Student: A tryptophan sits in a loop at this site on the target, a CatB-related O-acetyltransferase from Nevskiales.

The target sequence is: MVTTLGHDVWVGAGAFIRRGVTVGDGAIVAAHAVVTKDVPPYSIVVGNPARVLRLRTRETLIERLLALQWWRFDLTPHKADLDFTNLPACVETLEARLAQNQLQLLTPPTWQLTRANGRFSSQALSQPLYS

The starting minibinder is: SVNGEPAVAFMTQLIQAIDQGPVRISERILRRPQRMLRQMLRDPRIRDPRDRAIIRGHLRVLRQLLSQ

Backbone model:
Amino acid sequence: MVTTLGHDVWVGAGAFIRRGVTVGDGAIVAAHAVVTKDVPPYSIVVGNPARVLRLRTRETLIERLLALQWWRFDLTPHKADLDFTNLPACVETLEARLAQNQLQLLTPPTWQLTRANGRFSSQALSQPLYS
Amino acid sequence: SVNGEPAVAFMTQLIQAIDQGPVRISERILRRPQRMLRQMLRDPRIRDPRDRAIIRGHLRVLRQLLSQ
């Protein structure tokens, strides 16, 4: 069974993530949470067993973030115009720049991570993280 | 101790997951904790040598994972 961690995921100290779970993009696993089921995107999960405490932001904004998949793009040249304390404004800006073909695509590979004989290794996979 | 810091906690959990079996990720996921751990080593408030050894240990793991 393969454990999958999405983009922009945070995992608190002492948390446990069961084998085969997918932790959705943007999710936060609180300290000491015991995750036994898939974690919804942009949710904050707490407790044992872990449950959704709240979403990181409004559901409609989460839908726009997931449609953007902003991690696909090189945001370095745009960071001066993005105020991350105002997430709706960031999403609006990125959507406009995407519509104007101003975002350069990145193509990060999907990796499978393993450890053998005390060494960590990564192997690129031909399949995407999600289908 | 630095064990509660987001990048340290992420790496600790990633290593534990890898020890239990294969983990599938996007390569980009590793860049953020790498950057944060490097910034922590430059933070003059993090002085305890045991804490600094934890950070450097995670950076060593990241170097292995990012070197294909």

How does the binder meet that tryptophan?

Tutor: The binder's P6, R32 and M36 pack on it, at target W10. Nearby, a short binder strand pairs with target strands, while the first and third helices cover target L113 and F120. These structures and all the binding outcomes are predictions, with no measured affinities behind them. Each variant is compared with the baseline, the best design so far.

Student: Does the N3D variant bind more tightly than the starting design?

Tutor: No, it is predicted to bind about as tightly. Asparagine and aspartate both just graze target A13 from this binder loop, so the charge seems to matter little. The baseline stays.

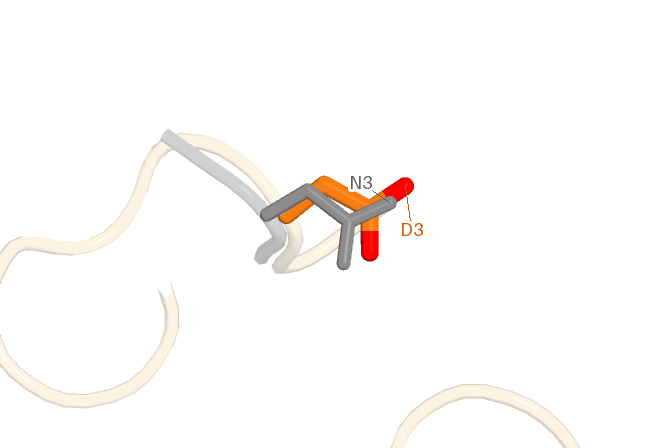
N3D, with no target residue near enough to draw; close-ups show old side chains in gray, new ones in orange and target residues in blue. In every panel, a dashed line is a polar contact in that particular model; a bond that most other predictions lack is treated as absent in the text.

Student: How would you rate A9E: helpful, harmful or neutral?

Tutor: Harmful, in the prediction. The first-helix alanine lies against target A13. Glutamate keeps that contact and hydrogen-bonds to the backbone of target G14, but a large, charged group probably fits poorly so close to the loop.

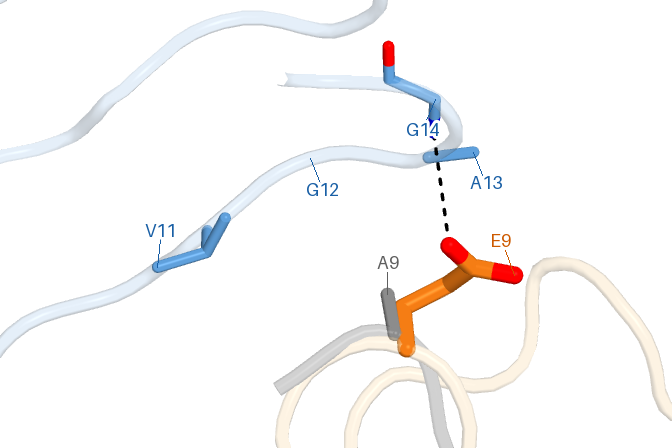
A9E beside target V11, G12, A13 and G14.

Student: Is binding gained or reduced with Q20R?

Tutor: Predicted binding is gained. At the end of the first helix, glutamine rests on target R19. Arginine instead packs on target F16 and hydrogen-bonds to the backbone of I17. Binder F10 and V23 also pick up target V11 and L5, respectively, so the benefit may extend beyond one side chain. Q20R enters the baseline.

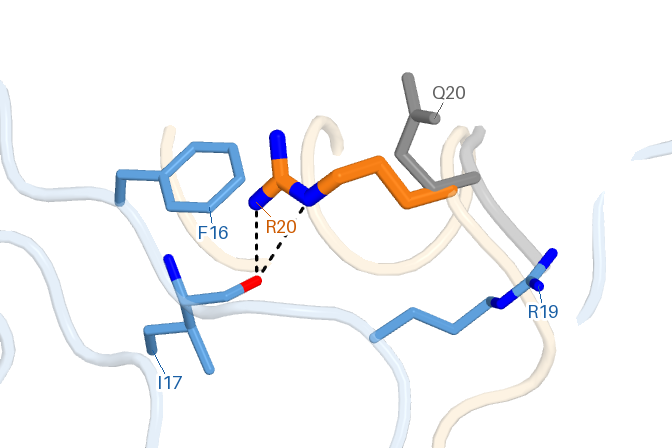
Q20R with target F16, I17 and R19.

Student: Does I18R bind more tightly than this new baseline?

Tutor: No, far less tightly by prediction, and it has no reliable placement on the target. The first-helix isoleucine nestles among target L113, T114, R115 and F120. Arginine would bring positive charge into a largely greasy patch beside another arginine, a likely cause.

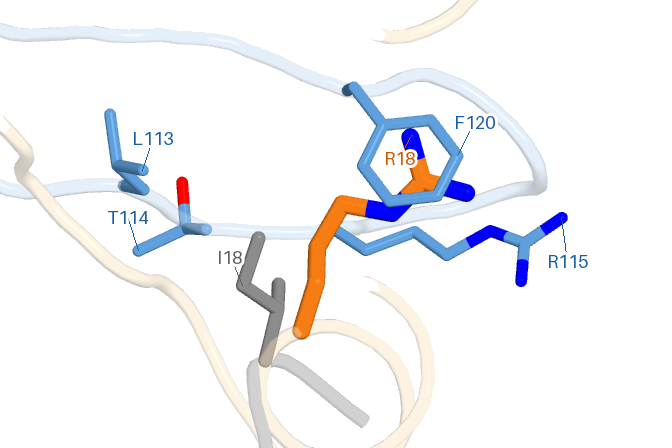
I18R overlaid on the baseline's pose, with target L113, T114, R115 and F120.

Student: Does R20M with L65V help, hurt or neither?

Tutor: The pair is predicted to hurt. Methionine keeps target F16 but loses the hydrogen bond to I17. In the third helix, valine retains leucine's contacts with target L113, F120 and S122, though it is shorter and less suited to helices. Either mutation could be responsible.

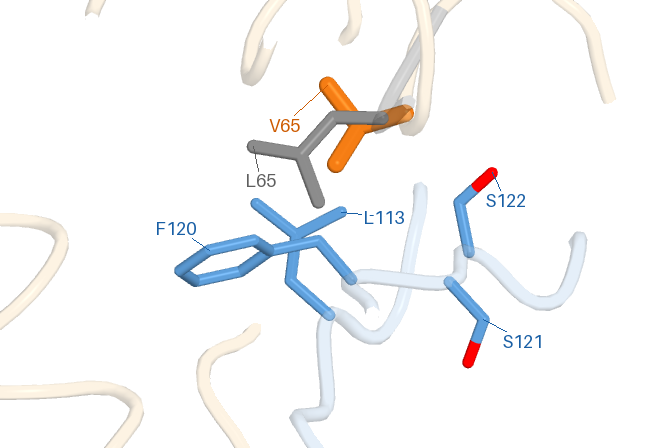
L65V with target L113, F120, S121 and S122.

Student: Do P22V and E27R together gain binding or reduce it?

Tutor: They sharply reduce computed binding, leaving the pose uncertain. Binder P22 leads into the strand, packing on target V2, Q112 and T114. Binder E27, just past the strand, touches target P109 and W111. Losing proline's rigidity or reversing the charge could each unsettle this segment.

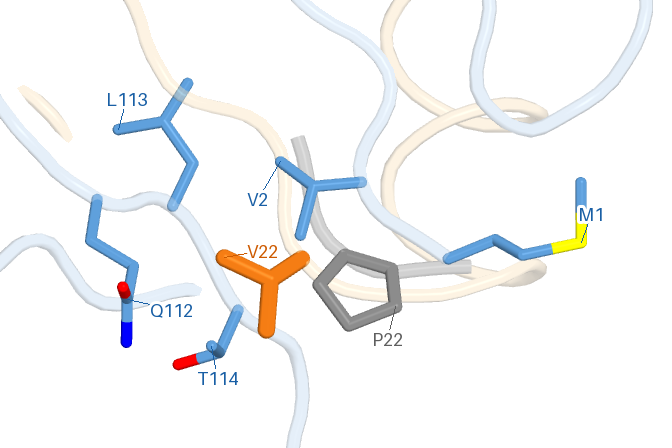
P22V with target M1, V2, Q112, L113 and T114.

Student: Is R32F a tighter binder than the baseline?

Tutor: No, the two are predicted to be about level. The second-helix arginine forms a salt bridge with target D8, hydrogen-bonds to the V9 backbone and packs on W10. Phenylalanine makes no lasting contact, and binder M36 leaves target W10 too. The contacts don't explain why this costs so little. Arginine stays.

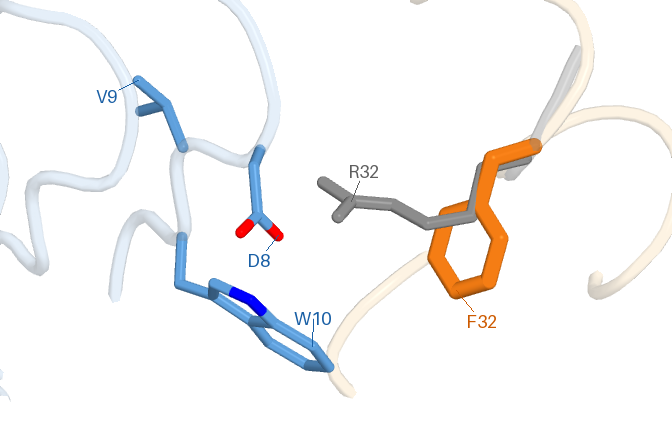
R32F with target D8, V9 and W10.

Student: What is your rating for F10L with L65F?

Tutor: They hurt predicted binding. Binder F10, in the first helix, reaches target L5 and V11; leucine touches W10 and V11 instead. Binder V23 also loses target L5, while the new ring at 65 keeps leucine's partners. Poorer coverage of L5 is a plausible cause, though the mutations aren't separated.

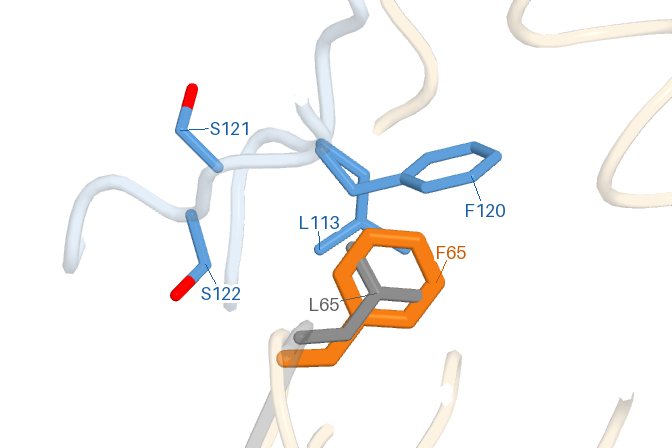
L65F with target L113, F120, S121 and S122.

Student: Is binding gained or lost with P22Y and R24Y?

Tutor: Much is lost in the prediction, and no convincing complex forms. Binder R24 lies along target V2, T4, L125 and L129, its backbone pairing with T3 and L5. Bulky rings here and in place of the proline may crowd the strand pairing.

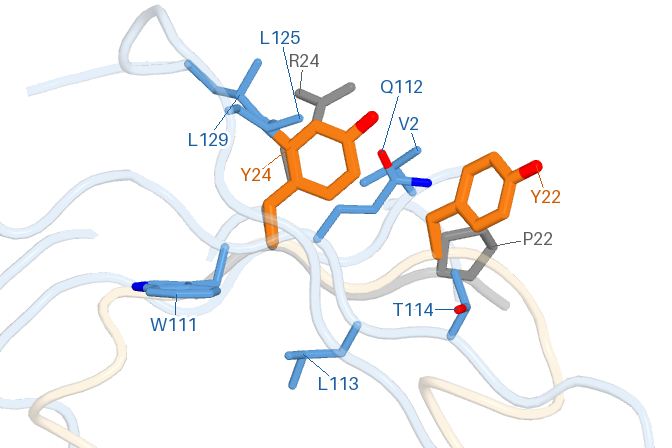
R24Y and P22Y with target V2, W111, Q112, L113, T114, L125 and L129.

Student: Does R20M with P22N tighten binding?

Tutor: No, it is expected to be much weaker, with no trustworthy pose. These mutations replace the arginine on target F16 and the proline on V2, Q112 and T114. The earlier variant with R20M still docks, so suspicion falls on P22N, though it never appears alone.

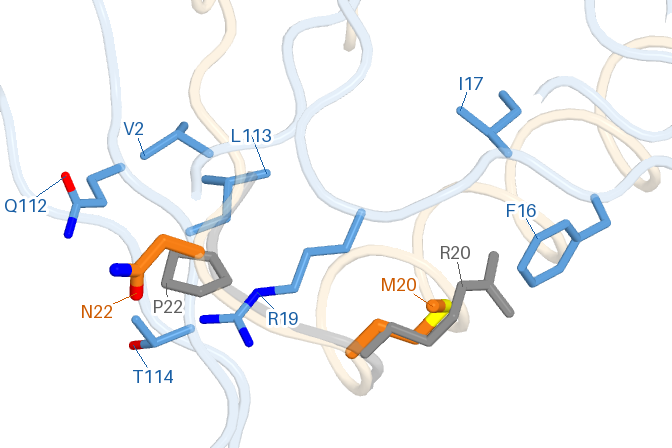
P22N and R20M with target V2, F16, I17, R19, Q112, L113 and T114.

Student: Would you call R20V helpful, harmful or neutral?

Tutor: Neutral, as modelled. Valine gives up target F16 and the I17 hydrogen bond, and packs on R19 instead. Arginine's particular contacts therefore seem dispensable, and they can't fully explain its advantage over glutamine. The baseline keeps R20.

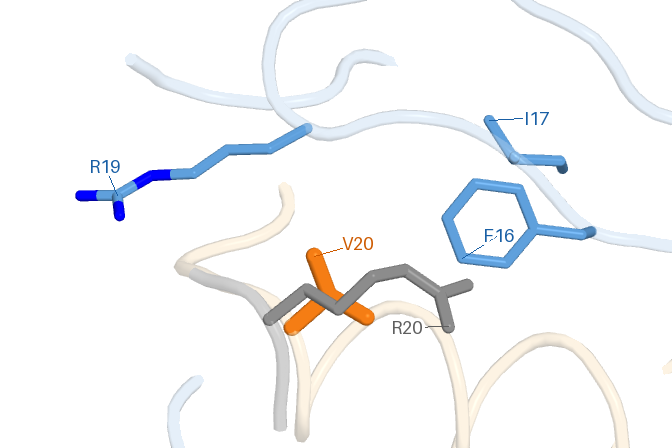
R20V with target F16, I17 and R19.

Student: Which way does binding go with A9K and R24Y?

Tutor: Predicted binding falls steeply, and the binder's placement is unclear. Lysine puts a long chain where alanine meets target A13, and tyrosine again replaces the strand arginine near target V2 and L125. Either could disrupt the fit.

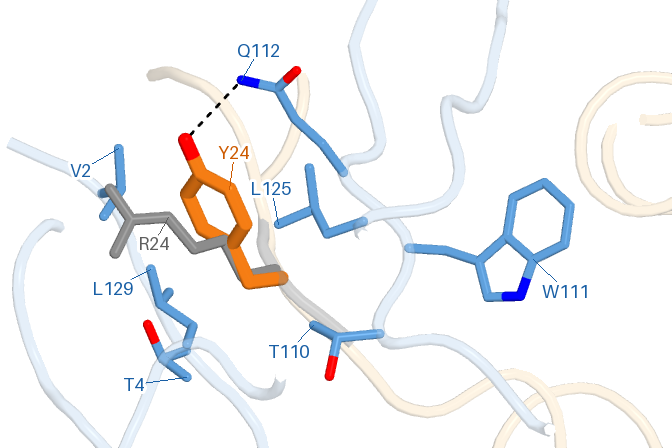
R24Y with target V2, T4, T110, W111, Q112, L125 and L129.

Student: Does L14Y with S67A bind more tightly than the baseline?

Tutor: No, the prediction is far weaker binding, without a dependable pose. Binder L14 packs on target L113 from the first helix, whereas binder S67, in the tail, has no regular partner. The bigger, more polar tyrosine is the likelier problem, but that is an inference.

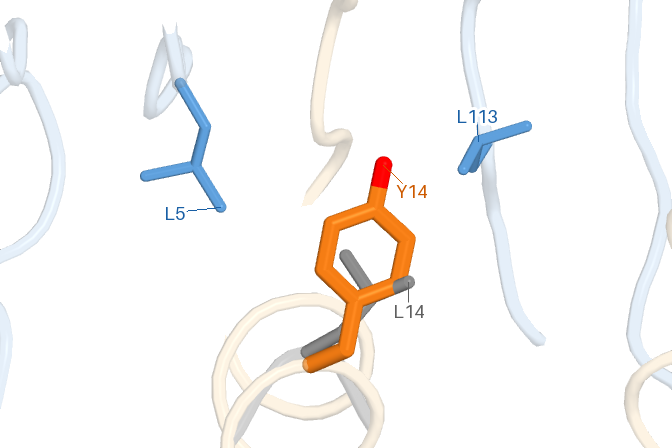
L14Y with target L5 and L113.

Student: How do you rate A9F?

Tutor: It hurts badly in the prediction, and no clear docking position emerges. A ring now replaces the methyl group against target A13. Since glutamate also does worse here, limited room is a better guess than charge alone.

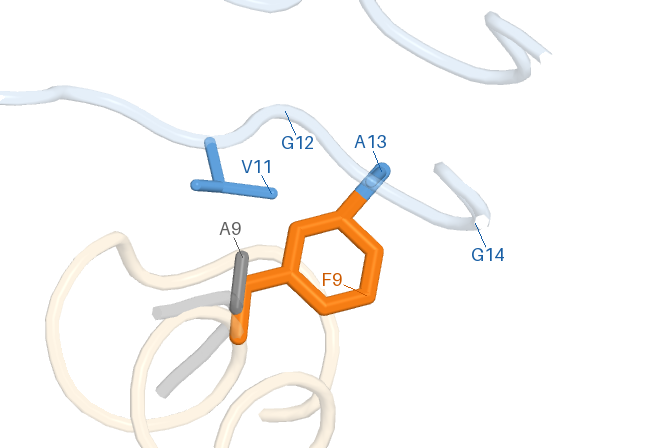
A9F beside target V11, G12, A13 and G14.

Student: Is binding gained or reduced by N3D with I18L?

Tutor: Computed binding is reduced. Aspartate still only brushes target A13. Leucine keeps target L113, T114 and F120 but loses R115, and binder P22 slips off target T114. N3D alone is neutral, which points to I18L and suggests that shape matters here as well as greasiness.

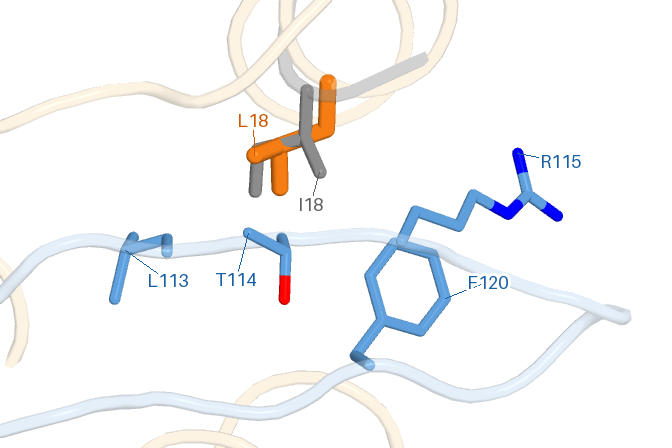
I18L with target L113, T114, R115 and F120.

Student: Does the variant with I25W and R28D hold on more tightly?

Tutor: No, it is predicted to hold far less tightly. The strand isoleucine packs on target L5 and L113; tryptophan keeps the backbone bond to W111 but packs on that residue instead. In the second helix, arginine hydrogen-bonds to the backbones of target W71 and F73, while aspartate turns to H7 and D8. Binder F10, L14 and I15 also lose hydrophobic contacts, suggesting that the pair disturbs the whole central patch.

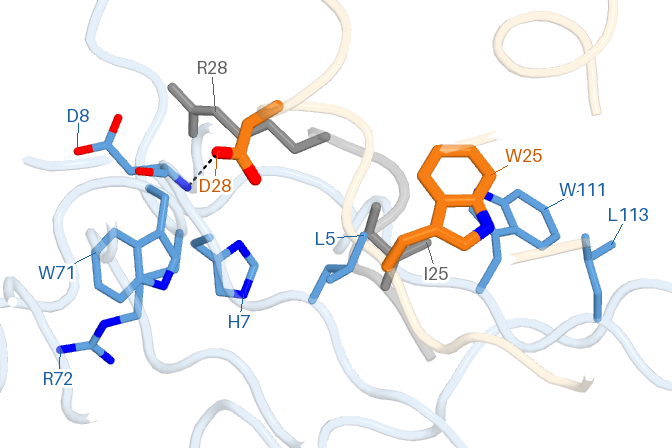
I25W and R28D with target L5, H7, D8, W71, R72, W111 and L113.

Student: Is F10A a help, a harm or neither?

Tutor: A predicted harm. Phenylalanine covers target L5 and V11, whereas alanine scarcely reaches V11. This single mutation supports the idea that the position needs enough hydrophobic bulk to reach L5.

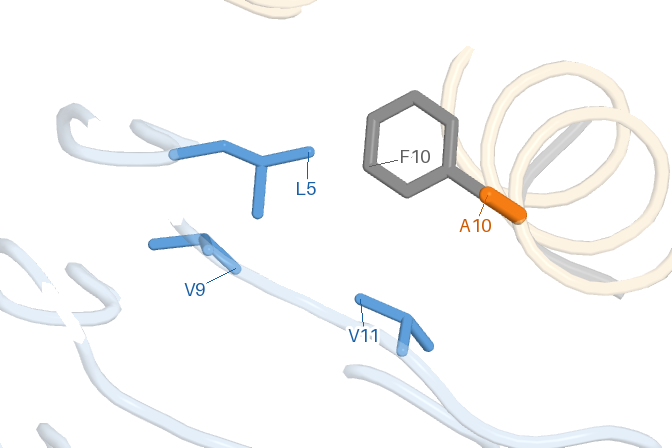
F10A with target L5, V9 and V11.

Student: Do I29K and P33V bring a gain or a reduction?

Tutor: A large predicted gain. Both sit in the second helix. Isoleucine packs on target G6 and H7; lysine instead hydrogen-bonds to the V9 backbone, a bond that binder R32 gives up. Proline has no persistent contact, but valine packs on target W10 and may also steady the helix. Binder E27 adds a hydrogen bond to target W111. Neither mutation can be credited alone, and both join the baseline.

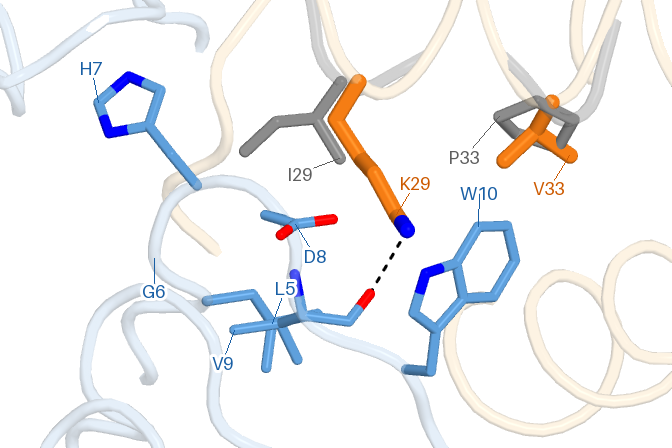
I29K and P33V with target L5, G6, H7, D8, V9 and W10.

Student: Which design comes out best overall?

Tutor: The one carrying Q20R, I29K and P33V, which has a confidently modelled interface and is predicted to bind far better than the start.

Its sequence is: SVNGEPAVAFMTQLIQAIDRGPVRISERKLRRVQRMLRQMLRDPRIRDPRDRAIIRGHLRVLRQLLSQ

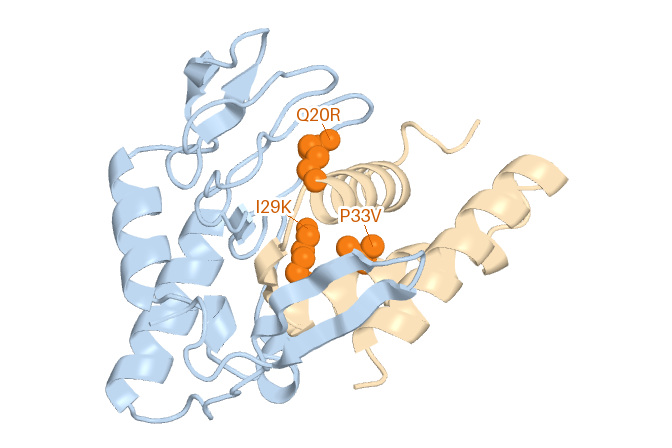
The final complex, with the target in pale blue, the binder in pale orange and side chains that differ from the start as orange spheres.

Student: So what does this target want from a binder?

Tutor: The predictions favor a strand at binder positions 23 to 25, paired with target T3, L5, W111 and L113, and well-fitted hydrophobic side chains around it. That means phenylalanine at binder position 10 over target L5 and V11, and isoleucine at 18 against L113 and F120. They favor lysine at 29 together with valine at 33, along the target's W10 loop. Binder L14, P22, R24, I25, E27, R28 and L65 look worth keeping, although they change only in paired mutations.

Binder positions 3 and 32 tolerate the substitutions tried, and 20 does about equally well with arginine or valine. The predictions argue against bulk at 9, where alanine suits the target loop, against trimming the ring at 10, and against positive charge at 18.